# Nanobody mutants against the urease accessory protein UreE

The target is UreE from a Gammaproteobacteria bacterium, possibly one domain of it. UreE proteins are nickel-binding chaperones that help to activate urease. The binder is a nanobody, and both chains are numbered sequentially.

Target, UreE: MRFDCFKKATDHEFSGNDDEIALPYDERKRSRGKGISEKGASVAWFLDRGEYLLGGDILVSTTDDFFSVKALPEPVSRVTATDNFALTRIAYHLGNRHVALEVREDELLYQPDYVLDQMVIGLGGFVDETVTPFQPEEGAYHAHSKH

Starting nanobody: QVQLVESGGGLVQPGGSLRLSCAASGSTGRVIRMGWYRQAPGKQRELVAHIKSTGSTYYADSVKGRFTISRDNAKNTVYLQMNSLKPEDTAVYYCNEKSIRDIPGSPTLVLVYDSWGQGTQVTVSS

## The site

The target surface mixes three kinds of chemistry. Lys7, Lys8 and Ala9 lie on a strand, with Ile58, Val60 and the run Asp64, Asp65, Phe66 on strands too. Around them, loops contribute His12 to Asp18, Leu47, Asp48 and Glu51. The site therefore offers two lysines, many acids and some greasy surface.

In the starting model, the binder's CDR1 placed Arg30 against the target's Asp64 and Arg33 against Asp18, while Lys52 in CDR2 paired with Asp65. The long CDR3 supplied the rest, including a backbone-to-backbone hydrogen bond from both Thr108 and Val110 to the target's Lys8.

Structures and binding effects alike were computed from models, not measured. Each mutant was compared with the working design, and replaced it only if it ranked better.

## R30E/K52N/D102E

Three charged binder residues changed. Arg30 (CDR1) had a salt bridge with the target's Asp64. Lys52 (CDR2) had one with Asp65, and its side chain hydrogen-bonded to the backbone of Thr63. Asp102 (CDR3) paired with Lys7.

The mutant showed a large predicted loss. Glu30 and Glu102 held no steady contact; Asn52 kept the Thr63 bond but not the salt bridge. Removing positive charge opposite target acids probably hurt, although the three mutations were not separated.

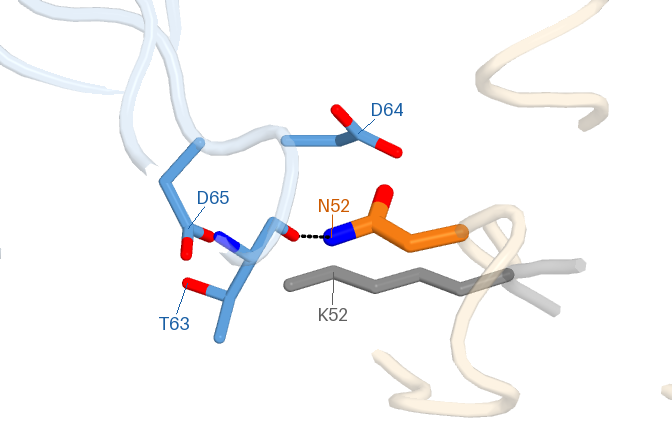
K52N, with the old side chain in gray, the new one in orange and the target's Thr63, Asp64 and Asp65 in blue. Throughout, dashed lines are the polar contacts of just the one model drawn; the description keeps to bonds found in a majority of the models.

## I100V/L109F/D114F

All three positions are in CDR3. Ile100 packed on the target's Phe66 and Leu109 on Lys8. Asp114 lay against Phe14 and hydrogen-bonded to Ser15.

The modelled interface deteriorated badly. Val100 made only marginal contact, and Phe114 made none. Phe109 did reach Lys8, Thr10 and His147, but Arg33 lost its contacts with Asp18, Asp64 and Phe66. One likely factor is that phenylalanine cannot replace the hydrogen bonds of Asp114.

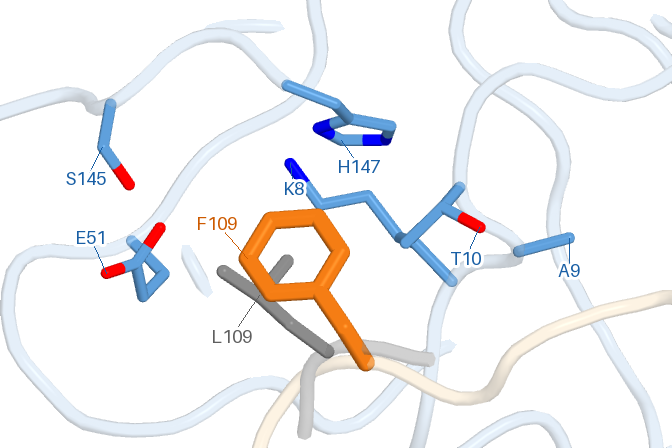
L109F beside the target's Lys8, Ala9, Thr10, Glu51, Ser145 and His147.

## R30K/P107G/Y113W/D114N

Arg30 and Asp114 still had their partners, Asp64 and the Phe14–Ser15 stretch. Pro107 (CDR3) packed on the target's Asp48 and used its backbone to hydrogen-bond to Lys7. Tyr113 had no steady contact.

This mutant ranked far worse. The model did not settle on a reliable arrangement, so there are no new contacts to interpret and no way to say which mutation mattered.

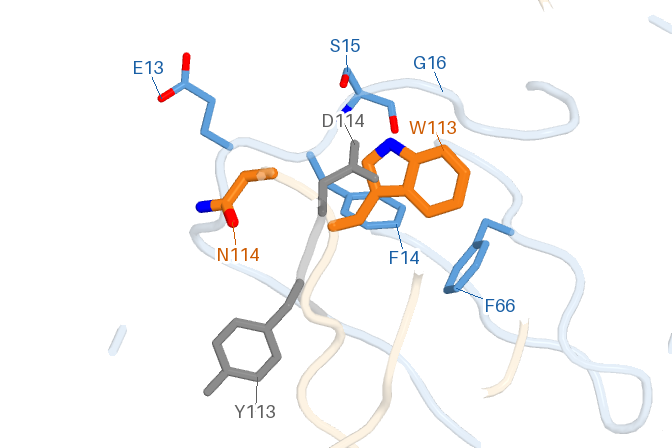
D114N and Y113W laid onto the earlier design's pose, near the target's Glu13, Phe14, Ser15, Gly16 and Phe66.

## R30K/I32F/V110L

Besides Arg30, this mutant altered Ile32 (CDR1), which packed on the target's Asp64 and Phe66, and Val110 (CDR3), which packed on Lys7 and Ala9 while its backbone bonded to that of Lys8.

There was a plain predicted loss. Leu110 kept those contacts and added Val60, but Lys30 and Phe32 touched nothing steadily, and Arg33 lost Asp64 and Phe66. The damage thus appeared mainly in CDR1, where the bulkier Phe32 may have fitted poorly.

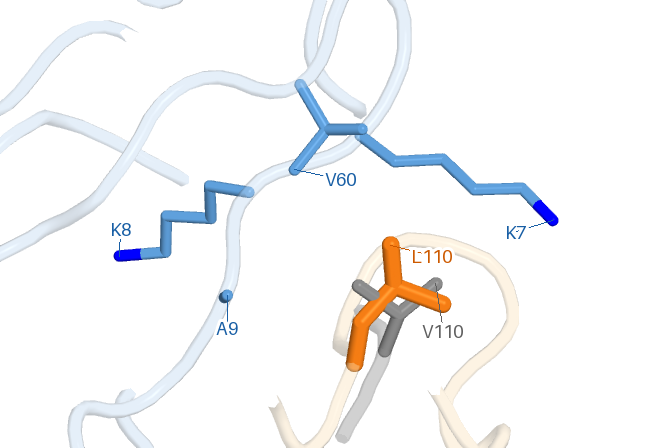
V110L beside the target's Lys7, Lys8, Ala9 and Val60.

## I32R/I100L/D114W

Two greasy residues near the target's Phe66, Ile32 and Ile100, changed together with Asp114, the partner of Ser15.

The predicted loss was large, again without a dependable pose. An arginine at 32 would give up greasy contact with Phe66, which may have contributed, but the contacts cannot confirm it.

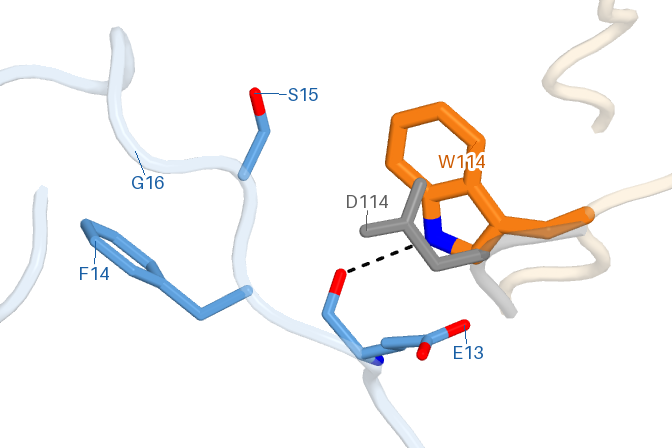
D114W near the target's Glu13, Phe14, Ser15 and Gly16.

## K52A/I100V/T108N/V112W

Lys52 paired with the target's Asp65, and Ile100 packed on Phe66. Thr108 packed on Leu47 and Asp48, hydrogen-bonded to Glu51 and shared a backbone bond with Lys8. Val112 (CDR3) packed on Ala9 and Phe14.

The combination was predicted to be severely damaging, and its placement was unreliable. Alanine at 52 certainly removes a positive charge, but its share of the loss is unknown.

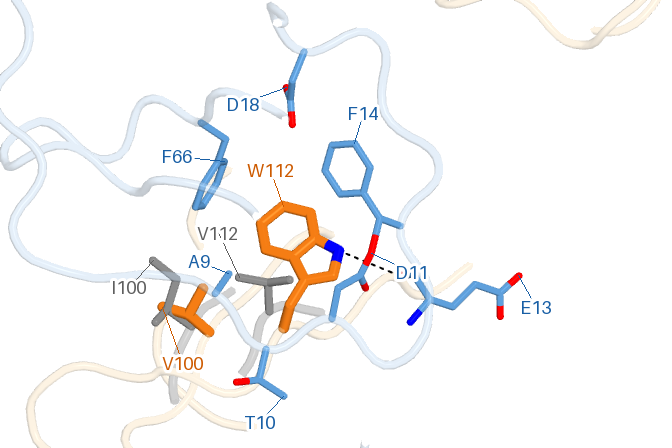
V112W and I100V near the target's Ala9, Thr10, Asp11, Glu13, Phe14, Asp18 and Phe66.

## D102E/P107S/V112I

Asp102 paired with the target's Lys7, Pro107 met Lys7 and Asp48, and Val112 packed on Ala9 and Phe14.

The modelled interface improved, and this mutant became the working design. Glu102 kept the Lys7 salt bridge. Ser107 kept the backbone bond to Lys7 and gained a hydrogen bond to Asp48. Ile112 extended its packing to Ile58 and Phe66, plausibly because it is larger than valine. The gain belongs to the set, not to any one mutation.

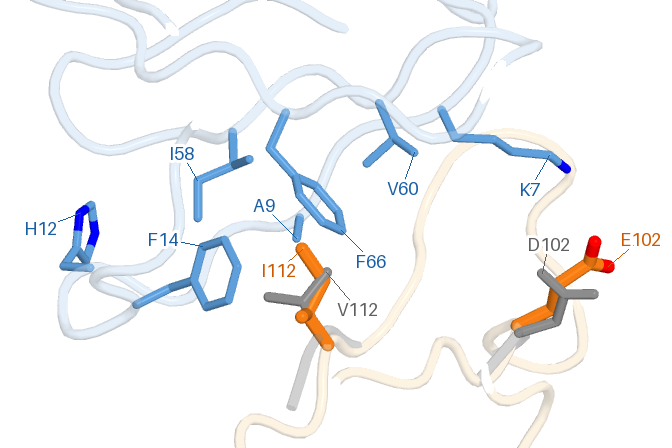
V112I and D102E beside the target's Lys7, Ala9, His12, Phe14, Ile58, Val60 and Phe66.

## K98N/I100H/E102D/S107W

In the new working design, Lys98 (CDR3) packed on the target's Phe14 and Gly16, while Ile100 had only light contact around Phe66. Glu102 paired with Lys7, and Ser107 bonded to Lys7 and Asp48.

A large predicted loss followed, with no trustworthy pose. Tryptophan at 107 is much bulkier than serine and may not have fitted beside Asp48, but three other mutations came with it.

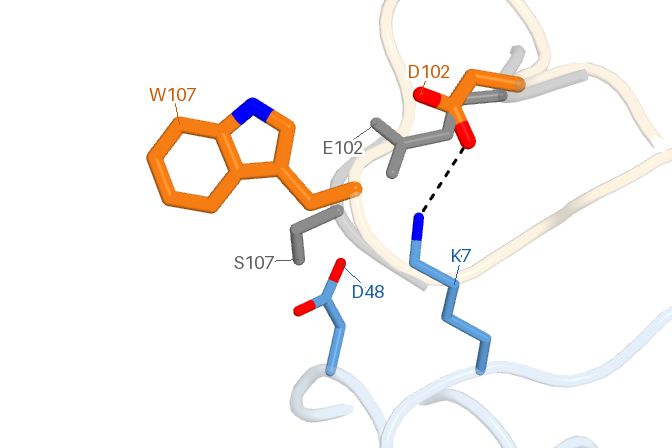
S107W and E102D near the target's Lys7 and Asp48.

## R30N/I32F/L109I/I112M

Arg30 paired with the target's Asp64, Ile32 packed on Asp64 and Phe66, Leu109 touched Lys8, and Ile112 covered Ala9, Phe14, Ile58 and Phe66.

The mutant ranked worse, by a plain margin. Phe32 and Met112 kept their old partners, Ile109 added Glu51, and the side chain of Asp114 gained a bond to the backbone of Ser15. Asn30, however, had no steady contact. Loss of the charge pairing with Asp64 is the clearest candidate.

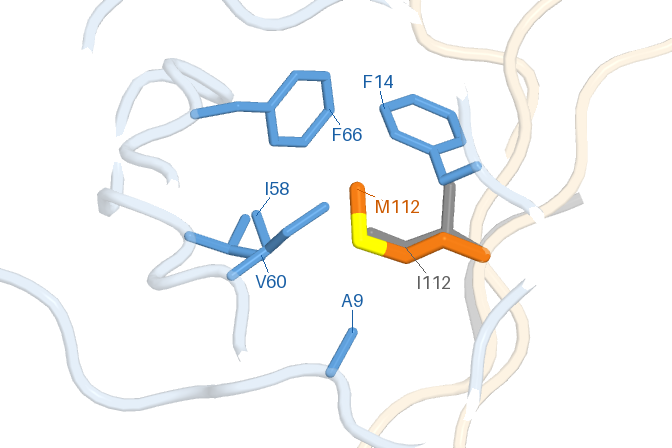
I112M beside the target's Ala9, Phe14, Ile58, Val60 and Phe66.

## S107D/T108L/V110A

These neighbouring CDR3 residues ran along the target's Lys7–Ala9 strand. Ser107 also bonded to Asp48, and Thr108 to Glu51.

The change was predicted to be highly damaging, and the model gave no reliable contacts. Asp107 would bring a negative charge towards the target's Asp48, a possible source of repulsion.

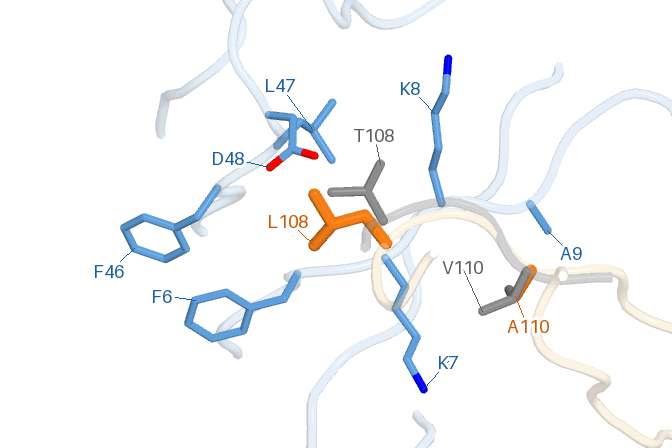
T108L and V110A near the target's Phe6, Lys7, Lys8, Ala9, Phe46, Leu47 and Asp48.

## I32V/M34R/K98R/L109H

Ile32 packed on the target's Asp64 and Phe66, Lys98 on Phe14 and Gly16, and Leu109 on Lys8. Met34 (CDR1) had no steady contact.

This was a predicted gain, and all four mutations entered the working design. Val32 kept both partners, and Arg34 still touched nothing. Arg98 formed a salt bridge with Asp18 and packed on Phe66; His109 kept Lys8 and hydrogen-bonded to Glu51. Elsewhere, Thr108 exchanged its Glu51 bond for Asp48. The new polar and charged pairings probably helped, but their shares are unknown.

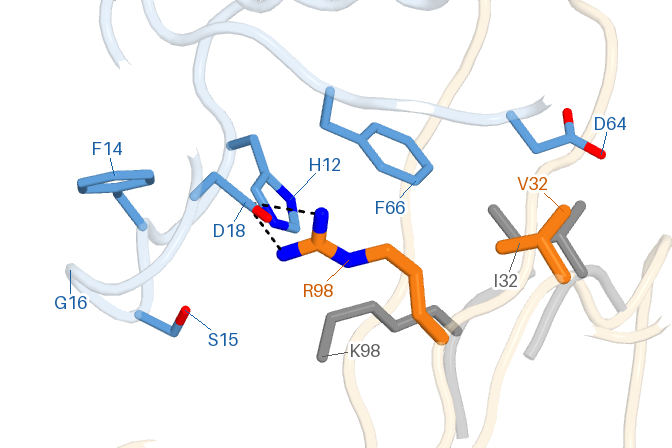
K98R and I32V beside the target's His12, Phe14, Ser15, Gly16, Asp18, Asp64 and Phe66.

## T108G/H109P/V110P/Y113D

Thr108 packed on the target's Leu47 and bonded to Lys8 and Asp48, His109 met Lys8 and Glu51, and Val110 packed on Lys7 and Ala9 with a backbone bond to Lys8. Tyr113 only grazed His12.

The predicted loss was large, and the pose could not be trusted. Proline has less backbone hydrogen-bonding capacity than valine, so it may suit position 110 poorly.

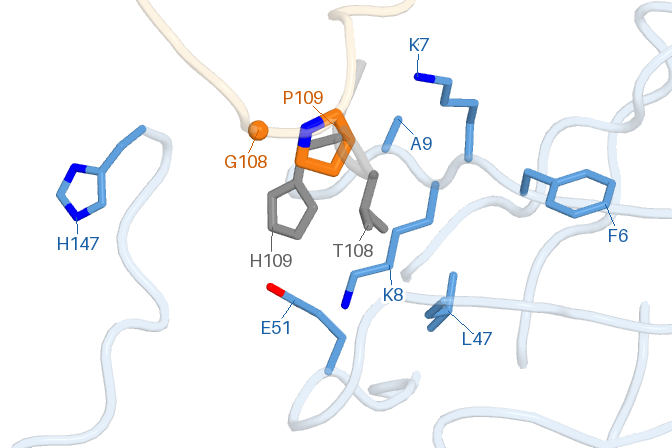
T108G and H109P laid onto the earlier design's pose, near the target's Phe6, Lys7, Lys8, Ala9, Leu47, Glu51 and His147.

## S107N/T108E/H109W/D114K

The first three residues made the contacts with the target's Lys7, Lys8, Asp48 and Glu51 described above. Asp114 now hydrogen-bonded to His12.

The mutant fell far behind the working design, with no settled pose. Glu108 would add negative charge close to Asp48 and Glu51, which could be unfavorable.

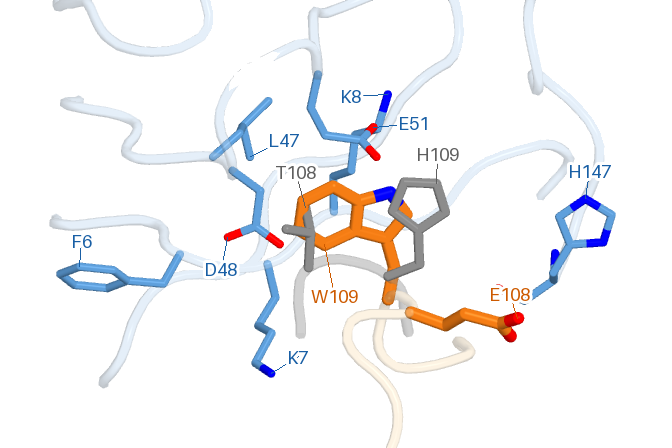
T108E and H109W laid onto the earlier design's pose, near the target's Phe6, Lys7, Lys8, Leu47, Asp48, Glu51 and His147.

## Y58R/S107L/I112V/Y113A

Tyr58 (CDR2) lay at the edge, near the target's Lys39. Ser107 bonded to Lys7 and Asp48, Ile112 packed on Ala9, His12, Ile58 and Phe66, and Tyr113 grazed His12.

The modelled interface deteriorated heavily. Arg58 found the backbone of Gly16, but Leu107, Val112 and Ala113 made no steady contact. Leucine cannot replace serine's polar side chain, though the loss was too broad to pin on one residue.

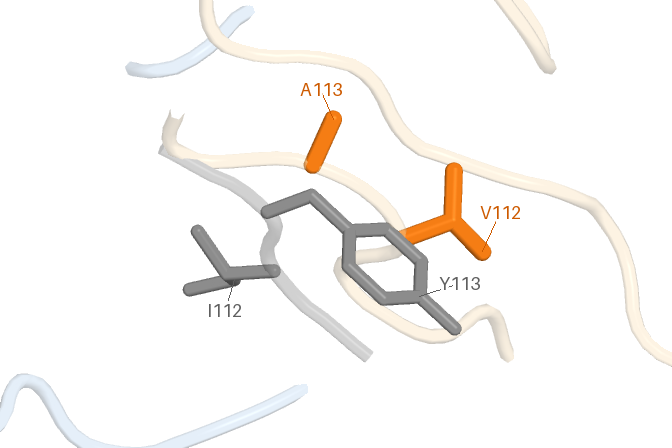
I112V and Y113A, with the old binder laid onto the new pose; no target residue is close enough to be drawn.

## T28I/R34M/T54D/T108Y

Thr28 and Arg34 (CDR1) and Thr54 (CDR2) had no steady contact. Thr108 bonded to the target's Lys8 and Asp48 and packed on Leu47.

The set was predicted to be tolerated, ranking level with the working design, which stayed as it was. Tyr108 kept the backbone bond to Lys8 and hydrogen-bonded to Glu51, while His109 lost its Glu51 contacts. Tyrosine's polar hydroxyl may explain why the larger side chain was acceptable.

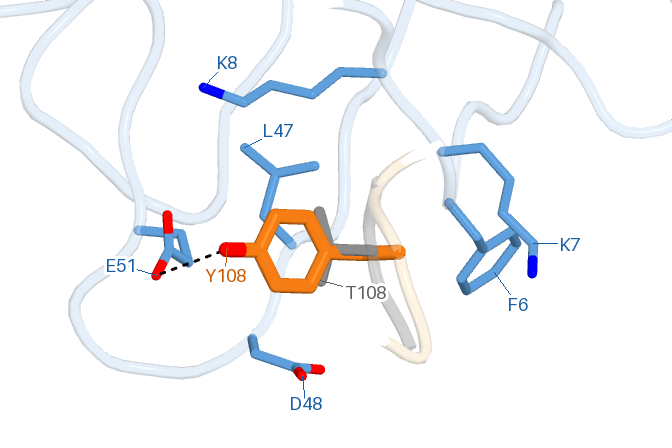
T108Y beside the target's Phe6, Lys7, Lys8, Leu47, Asp48 and Glu51.

## S106R/T108A/V110I/D114S

Ser106 (CDR3) had no steady contact. Thr108 and Val110 lined the target's Lys7–Ala9 strand, and Asp114 bonded to His12.

This mutant ranked worse, even though Arg106 formed a salt bridge with Glu51 and Ile110 added Val60. Ala108 kept its backbone bond but lost the side-chain bonding to Asp48, as an alanine must. Ser114 had no steady contact, and the backbone bonds of Ser107 to Lys7 and Ile112 to His12 also disappeared.

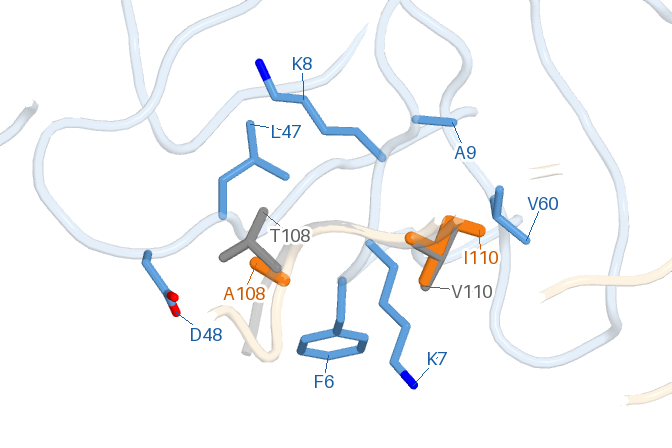
V110I and T108A beside the target's Phe6, Lys7, Lys8, Ala9, Leu47, Asp48 and Val60.

## R33V/R98M/S106L

Arg33 and Arg98 both formed salt bridges with the target's Asp18, and Arg98 also packed on Phe66. Ser106 was free of steady contact.

A large predicted loss resulted. Val33 barely reached Phe66; Met98 packed on Phe14 and Phe66, and Leu106 touched nothing steadily. Asp18 had lost both positive partners, the likeliest reason for the drop.

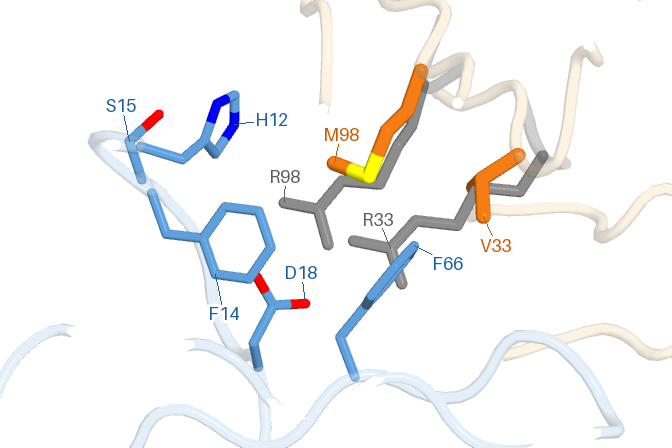
R98M and R33V beside the target's His12, Phe14, Ser15, Asp18 and Phe66.

## Y58R/R98K/I100S/I103V

Tyr58 sat near the target's Lys39, Arg98 paired with Asp18, Ile100 packed on Phe66, and Ile103 (CDR3) packed on His147.

The mutant was predicted to be strongly damaging. Arg58 came close to Lys39, a like charge. Lys98 kept Phe66 but not the salt bridge, Ser100 had no steady contact, and Val103 only skimmed Thr10. Weaker greasy packing may have added to the charge problems.

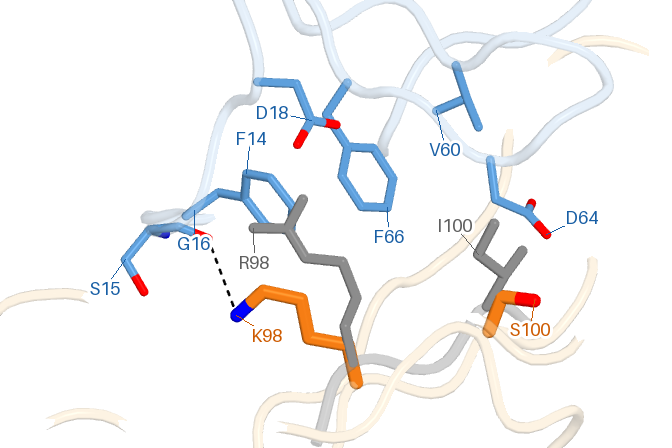
R98K and I100S beside the target's Phe14, Ser15, Gly16, Asp18, Val60, Asp64 and Phe66.

## The best design

The overall best was the working design set by I32V/M34R/K98R/L109H, which also carried D102E/P107S/V112I. It was predicted to be far better than the start.

Best nanobody: QVQLVESGGGLVQPGGSLRLSCAASGSTGRVVRRGWYRQAPGKQRELVAHIKSTGSTYYADSVKGRFTISRDNAKNTVYLQMNSLKPEDTAVYYCNERSIREIPGSSTHVLIYDSWGQGTQVTVSS

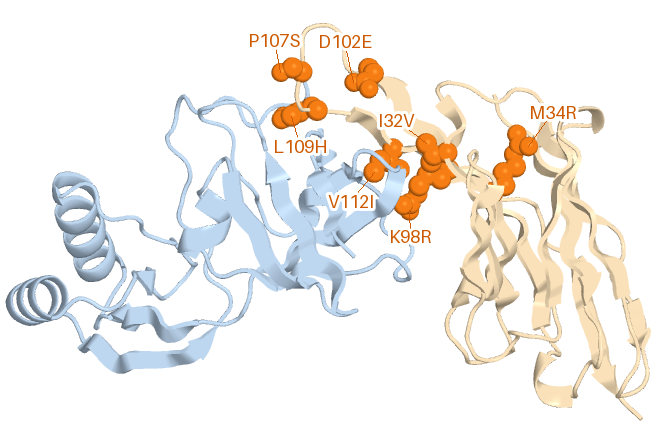
The whole complex, with the target in pale blue, the binder in pale orange and the side chains that differ from the start as orange spheres.

## What this target wants from a binder

The predictions favor positive charge facing the target's acids: arginine at 30 for Asp64, at 33 and 98 for Asp18, and lysine at 52 for Asp65. No replacement tried at 30, 33 or 52 ranked better, though none was tested alone. An acid at 102 suits Lys7; glutamate appeared in both a losing and a winning set, so its context matters.

Along the Lys7–Ala9 strand, the predictions favor a small polar serine at 107, a side chain able to hydrogen-bond at 108 and valine at 110. Threonine served well at 108 and tyrosine was tolerated, but asparagine and glutamate came in losing sets, so polarity alone was not enough. Histidine at 109 looks useful beside Lys8 and Glu51.

Greasy side chains of moderate size fit near Phe66: valine or isoleucine at 32, and isoleucine at 100 and 112. Asp114 is worth keeping, since every set that replaced it lost. The predictions advise against extra acids near Asp48 and Glu51, arginine at 58 near Lys39, and proline at 109 or 110. Because mutations were always combined, these are leanings rather than rules.